Student: The target is a SecDF P1 head subdomain-containing protein from Stenotrophomonas: MDVRLSAVDVAGKDAGVPWQDEWLTLRQPPIANSADIADVRAVPDGNGLTVLQIRYRPEAHRRIHDGTAALVGQRIAISVDGRVVTVATVQGPFSESMGLSGLPGKDEARELARHITGK

The starting nanobody, numbered sequentially, is: QVQLVESGGGLVQAGGSLRLSCAASGNVAFFRRMGWYRQTPGSQRELVATIFLTPFKNAGNTNYVDSVKGRFTISGDNAKNTVYLQMSSLKPEDTAVYYCNLENIYLNTGRIDNYWGQGTQVTVSS

Predicted structure:
Amino acid sequence: MDVRLSAVDVAGKDAGVPWQDEWLTLRQPPIANSADIADVRAVPDGNGLTVLQIRYRPEAHRRIHDGTAALVGQRIAISVDGRVVTVATVQGPFSESMGLSGLPGKDEARELARHITGK
Amino acid sequence: QVQLVESGGGLVQAGGSLRLSCAASGNVAFFRRMGWYRQTPGSQRELVATIFLTPFKNAGNTNYVDSVKGRFTISGDNAKNTVYLQMSSLKPEDTAVYYCNLENIYLNTGRIDNYWGQGTQVTVSS
């Protein structure tokens, strides 16, 4: 499974990948890919809802920090095998982890975690 | 931006079986929940069965209303963007219009887009 963190741009209709009512271009090279992922866990948030936490390997932290710092105020996407699963605006740089929320429950989150990690 | 087409409804005698199909086209999200709801005249649309789908798995978490457990099975086919409802041991009270539903789930947004088919009639005679 090819999991990427990428900056995005708006594309023309039918050009790029769909996200909600938009079409997006995923910028290359990605800021991070599957080789940079240390693990993925389903964790509770402060309200007891389930968040999927993607944690990056220490070797990738500087690249991710520098890449996200350059994109503050702009959008990044997580994609899986070329399909966009989330888009977020960068509020500040990060390096260690990223959270995915909105899955229906912890069983769905654990299944996605297993699929991302190959376990 | 998503269109749903149901098929497989019809008239069947009690104890019989039917298989409903719902094919989705358009911008189907990576994470989606699909399912079947049914409605009789003068009543609210009620859940029958749902399945959570991703491109990496045809079989996801399912949910059924108690009245159909053990008789109905929901399944998916990602290659065709299609879900099925296998209905067995049908009863007259299963008579309704069955609607396909699709929810596109966009992570980290709180947004879920809902789409509905036109419905297919199932009539179970005694």
């Amino acid at each position: 499974m090819d999991v990427r963190l990428s900056a995005v741009d708006v594309a023309g209709k039918d050009a790029g990948v769909p996200w909600q009512d938009e079409w997006l271009t995923l910028r290359q090279p990605p800021i991070a890919n599957s080789a940079d992922i240390a693990d993925v866990r389903a964790v509770p948030d402060g309200n007891g809802l389930t968040v999927l936490q993607i944690r990056y390997r220490p070797e990738a932290h500087r690249r991710i920090h520098d890449g996200t710092a350059a994109l503050v105020g702009q959008r990044i996407a997580i994609s899986v095998d070329g399909r966009v699963v989330t888009v977020a605006t960068v509020q500040g740089p990060f390096s260690e982890s990223m959270g995915l929320s909105g899955l229906p429950g912890k069983d769905e989150a654990r299944e996605l975690a297993r699929h991302i990690t190959g376990k | 931006q998503v269109q749903l087409v149901e098929s497989g409804g019809g008239l069947v005698q009690a104890g019989g079986s039917l298989r409903l199909s719902c094919a989705a086209s358009g911008n189907v999200a990576f994470f989606r929940r699909m399912g079947w709801y049914r409605q009789t005249p003068g009543s609210q649309r009620e859940l029958v069965a749902t399945i959570f789908l991703t491109p990496f798995k045809n079989a996801g978490n399912t949910n059924y209303v108690d009245s159909v457990k053990g008789r109905f099975t929901i399944s998916g086919d990602n290659a065709k963007n299609t879900v099925y409802l296998q209905m067995s041991s049908l009863k007259p009270e299963d008579t309704a219009v069955y609607y396909c539903n699709l929810e596109n789930i966009y992570l980290n947004t709180g947004r879920i887009d809902n789409y509905w088919g036109q419905g297919t009639q199932v009539t179970v005679s005694s």

Tutor: Every structure and binding outcome here is predicted, and none is measured.

Student: What does tryptophan in place of the nanobody's Tyr106, in CDR3, do?

Tutor: It is predicted to be tolerated, ranking about level. Either ring lies against target Trp19 and Gln20, so the larger one finds no new partner. The starting design remains the parent.

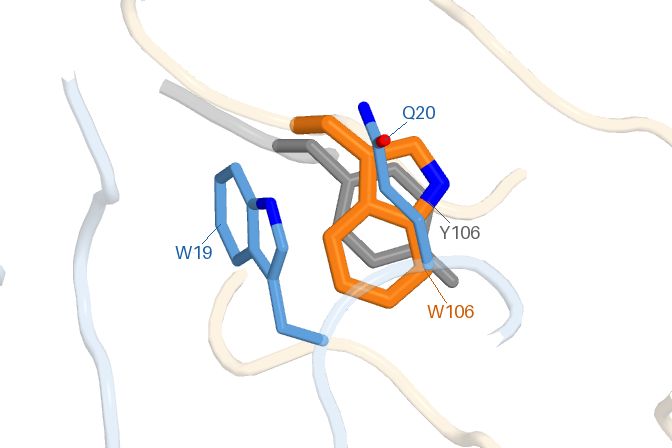
Tryptophan in place of Tyr106 beside Trp19 and Gln20, with the old side chain gray, the new orange and target residues blue. Each close-up shows one of several predicted models, with close polar atoms joined by dashes; the text goes by what most predictions agree on, which may be fewer bonds.

Student: How about lysine in place of Phe52, in CDR2, with asparagine in place of Leu107, in CDR3?

Tutor: That ranks far lower, with no reliable bound arrangement. In the parent, Phe52 rests on target Pro104 and Glu108, and Leu107 on the target stretch from Leu100 to Leu103. Losing greasy contact may be the cost, but neither swap can be blamed separately.

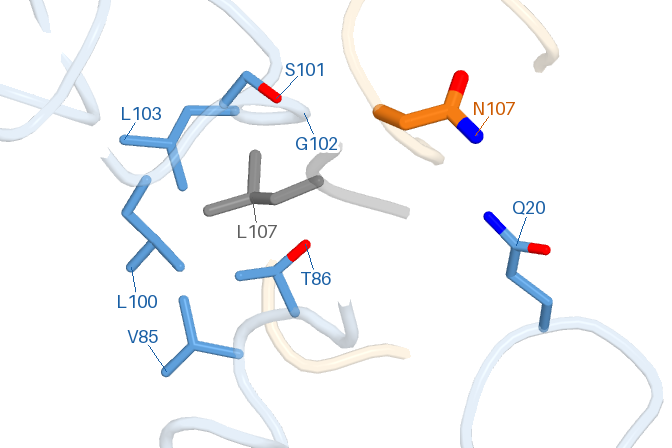
Asparagine in place of Leu107, with target Thr86, Leu100 and Leu103.

Student: And aspartate in place of Thr109, in CDR3?

Tutor: It is predicted to be harmless but no better, so the parent stays. Contact with target Trp19 gives way to a hydrogen bond with target Gln20, apparently an even trade.

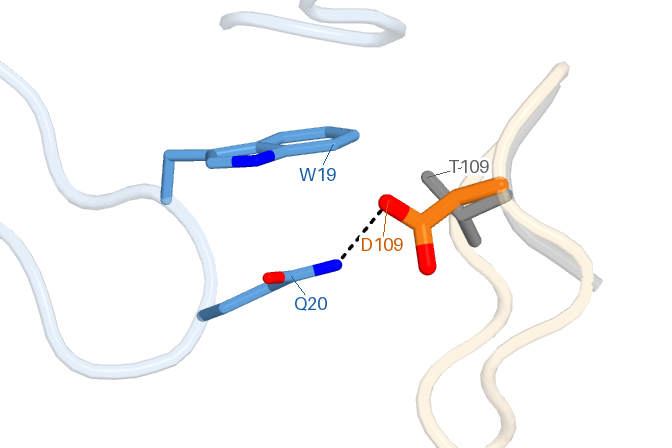
Aspartate in place of Thr109, near target Trp19 and Gln20.

Student: What about phenylalanine in place of Leu107?

Tutor: The prediction is that it is damaging. The backbone hydrogen bond to target Thr86 survives, while the ring leaves target Ser101 and reaches Pro104. The nanobody's Phe31 also loses target Leu103, suggesting that the bulk disturbs neighboring contacts.

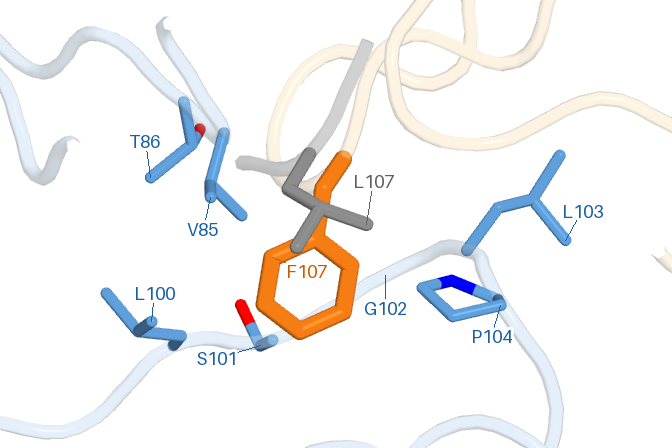
Phenylalanine in place of Leu107, with target Leu100, Leu103 and Pro104.

Student: Isoleucine in place of Leu107?

Tutor: This is predicted to be advantageous and becomes the parent. Isoleucine keeps the Thr86 hydrogen bond and touches target Leu100 and Leu103, but trades Ser101 and Gly102 for packing against Val85 and Thr86. Branching close to the backbone may suit that target strand.

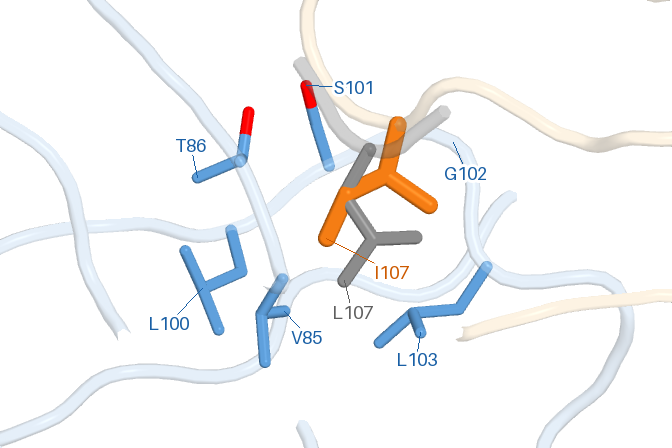
Isoleucine in place of Leu107, with target Val85, Thr86, Leu100 and Leu103.

Student: Then methionine in place of Ile107?

Tutor: It ranks lower. Methionine adds a backbone hydrogen bond with target Val85 but stops packing against Thr86 and Leu100. A flexible, unbranched chain probably fills this spot less well.

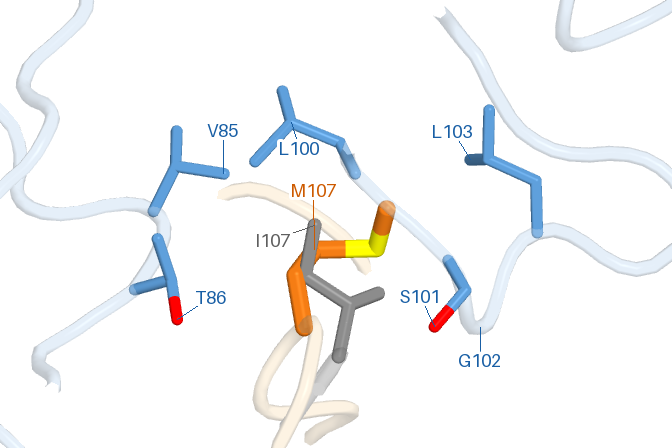
Methionine in place of Ile107, with target Val85, Thr86 and Leu100.

Student: What comes of alanine in place of Asn27, in CDR1, plus leucine in place of Phe56, in CDR2?

Tutor: Together they are predicted to be helpful, and both carry forward. Alanine touches target Pro18, as asparagine does. Leucine retains phenylalanine's contacts with Leu112 and His115 on the target helix and also reaches Met1. Smaller nonpolar groups seem sufficient, though the credit cannot be divided.

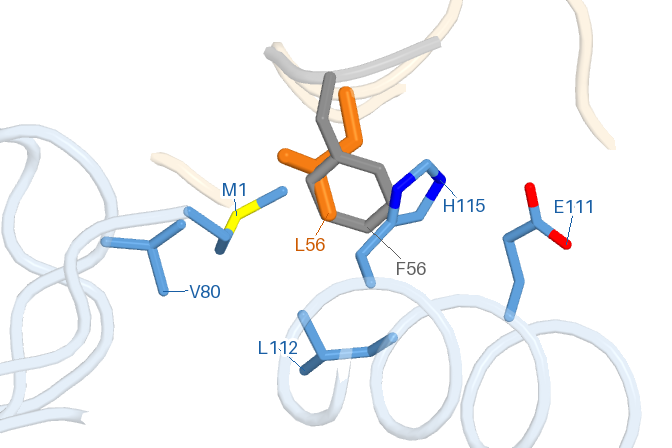
Leucine in place of Phe56, with target Met1, Leu112 and His115.

Student: What if leucine goes back in place of Ile107?

Tutor: The design ranks lower than its parent. Leucine regains target Ser101 and keeps the hydrogen bond to Thr86, but no longer nestles against that residue. This supports a preference for isoleucine's shape, since the two are the same size.

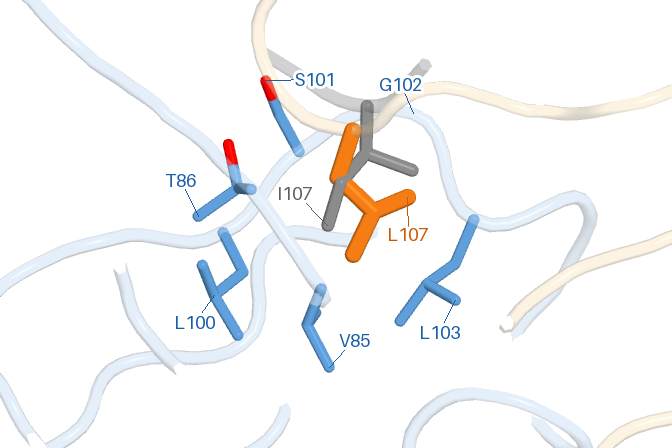
Leucine in place of Ile107, with target Thr86 and Ser101.

Student: And threonine in place of Ala27, with arginine in place of Ile105, in CDR3?

Tutor: The pair is predicted to be harmful. Threonine adds target Trp23 to the Pro18 contact, while arginine, like isoleucine, only grazes target Gly102. These contacts do not explain the decline.

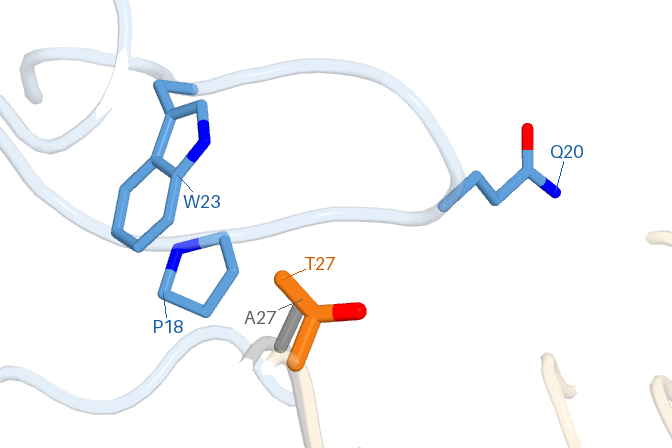
Threonine in place of Ala27, near target Pro18 and Trp23.

Student: How does tryptophan in place of Tyr106 fare in this parent?

Tutor: Again it is predicted to be tolerated, without displacing the parent. Target Trp19 and Gln20 remain its partners. The nanobody's Thr109 gains a hydrogen bond to Gln20 and Ile107 loses its bond to Thr86, with little net effect.

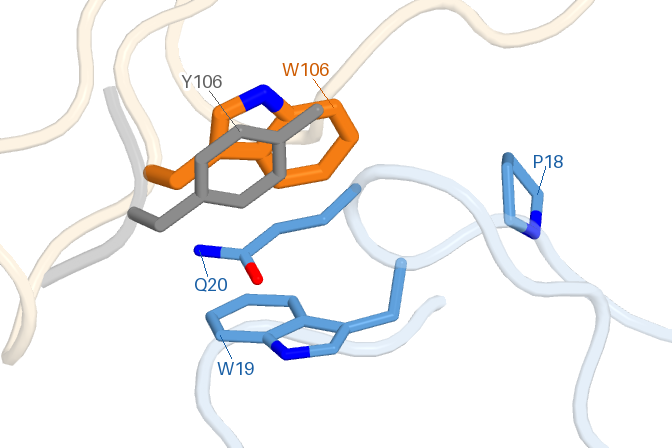
Tryptophan in place of Tyr106, with target Pro18, Trp19 and Gln20.

Student: What about leucine in place of Phe30, in CDR1, alongside leucine in place of Ile107?

Tutor: This is predicted to be severely damaging, and no dependable complex emerges. The parent's Phe30 covers target Val80, Arg83 and Val85. Leucine at 107 alone costs less in the same parent, so the ring probably matters, at least in this combination.

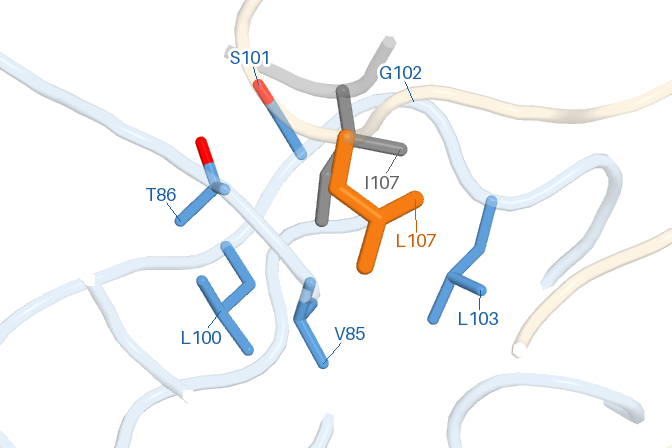
Leucine in place of Ile107, with target Val85, Thr86 and Leu103.

Student: Glycine in place of Phe52, with aspartate in place of Ile105?

Tutor: The combination ranks lower. Lacking a side chain, glycine gives up target Pro104 and Glu108, while aspartate only brushes target Gly102 and Pro104. The nanobody's Lys57 also loses its salt bridge to target Glu111. The missing ring may contribute, but its effect is not isolated.

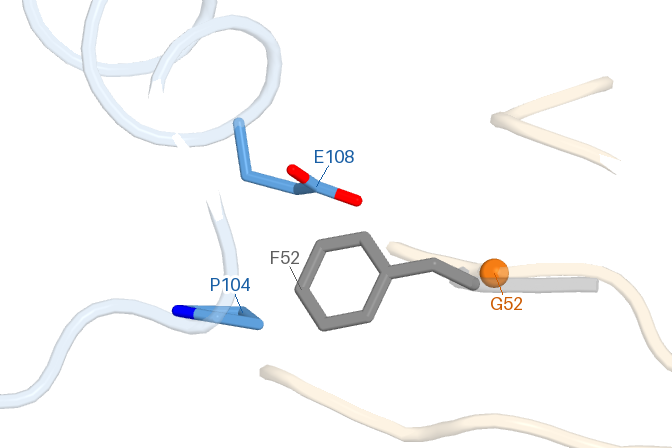
Glycine in place of Phe52, near target Pro104 and Glu108.

Student: And tryptophan in place of Arg33, in CDR1?

Tutor: That is predicted to be harmful. Arginine just skims target Pro104, and tryptophan makes no lasting target contact. So small a change at the interface leaves the loss largely unexplained.

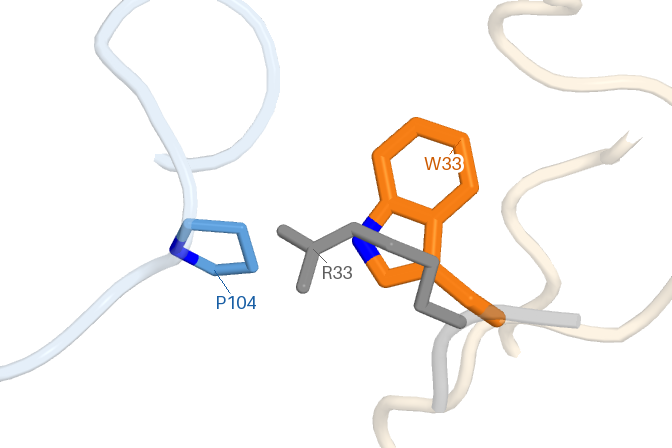
Tryptophan in place of Arg33, near target Pro104.

Student: What does arginine in place of Phe52 do?

Tutor: It ranks higher and becomes the parent. Arginine preserves the packing on target Pro104 and Glu108 and adds a salt bridge to Glu108. That apparently outweighs losing the bonds from the nanobody's Lys57 to target Glu111 and Asn61 to Glu108. Lysine is also positive, but its trial includes asparagine at 107, so we cannot tell whether it would serve.

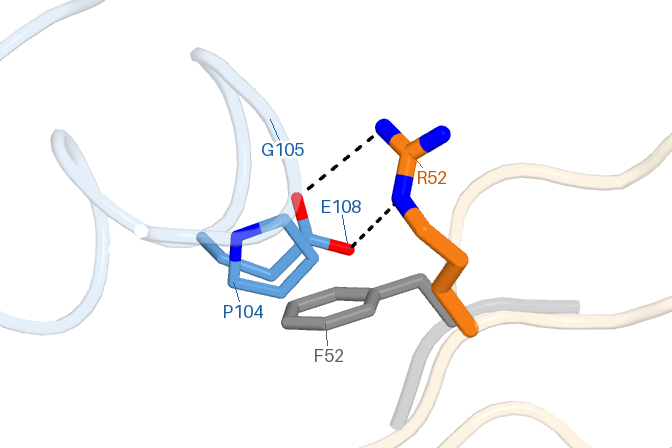
Arginine in place of Phe52, with target Pro104 and Glu108.

Student: How about serine in place of Thr54 and histidine in place of Leu56, both in CDR2?

Tutor: They rank much lower. Serine gains a hydrogen bond to target Glu111, where threonine merely grazes Glu108. Histidine keeps target Glu111 and His115 but loses Leu112, and the nanobody's Ile107 loses target Leu100. A polar ring may suit the helix's greasy patch poorly, though either swap could be responsible.

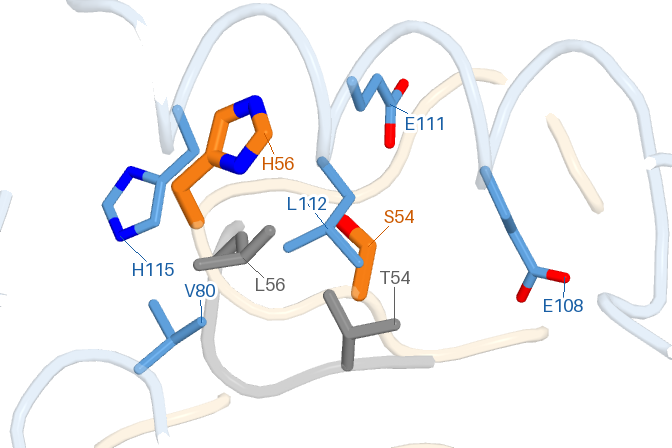
Histidine in place of Leu56 and serine in place of Thr54, with target Glu108, Glu111, Leu112 and His115.

Student: And serine in place of Phe31, in CDR1, with arginine in place of Ile107?

Tutor: These are predicted to be very damaging, leaving the binding position uncertain. The parent's Phe31 lies on target Leu103, Pro104 and Glu108, and Ile107 also touches Leu103. Putting polar groups at both positions probably undermines that shared hydrophobic patch.

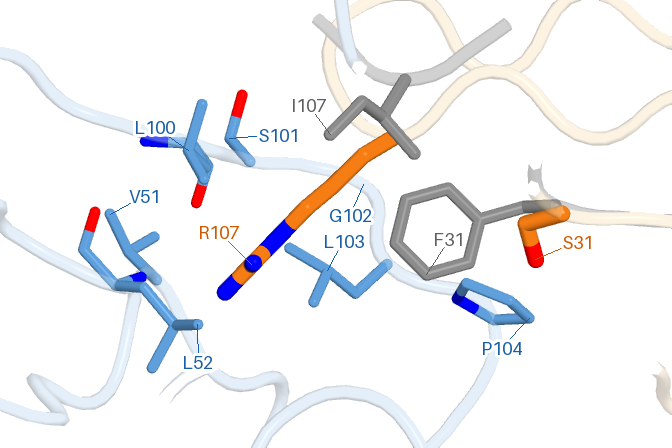
Arginine in place of Ile107 and serine in place of Phe31, overlaid on the parent's pose near target Leu100, Leu103 and Pro104.

Student: Which design is best overall?

Tutor: The one carrying Ala27, Arg52, Leu56 and Ile107. It ranks far higher than the start, with a confidently predicted interface: QVQLVESGGGLVQAGGSLRLSCAASGAVAFFRRMGWYRQTPGSQRELVATIRLTPLKNAGNTNYVDSVKGRFTISGDNAKNTVYLQMSSLKPEDTAVYYCNLENIYINTGRIDNYWGQGTQVTVSS

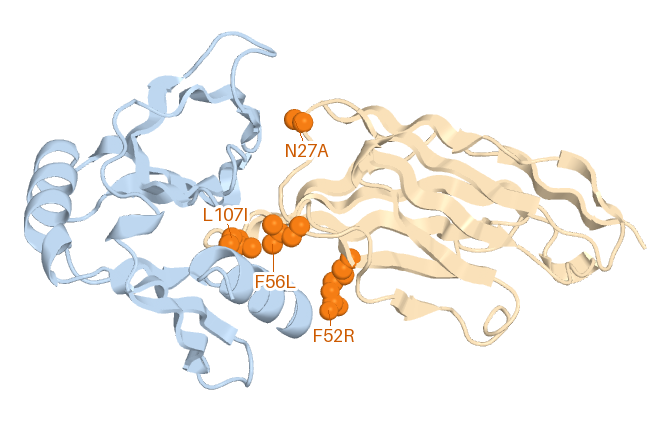
The final complex, with the target pale blue, the nanobody pale orange and changed side chains as orange spheres.

Student: So what does this target want from a binder?

Tutor: The predictions favor isoleucine at 107, against target Val85, Thr86, Leu100 and Leu103, and arginine at 52, packing on Pro104 and pairing with Glu108. Less certainly, because the swaps come in pairs, they favor keeping phenylalanine at 30 and 31, with leucine at 56 against target Leu112 and alanine at 27 against Pro18. Tyrosine or tryptophan serves at 106 beside target Trp19.

The nanobody's Asn108 hydrogen-bonds to target Gly99 and Ser101, and its Arg111 pairs with Asp21, though neither is varied. The predictions discourage leucine, methionine or phenylalanine at 107, tryptophan at 33, and combinations that put polar side chains at 31, 56 or 107.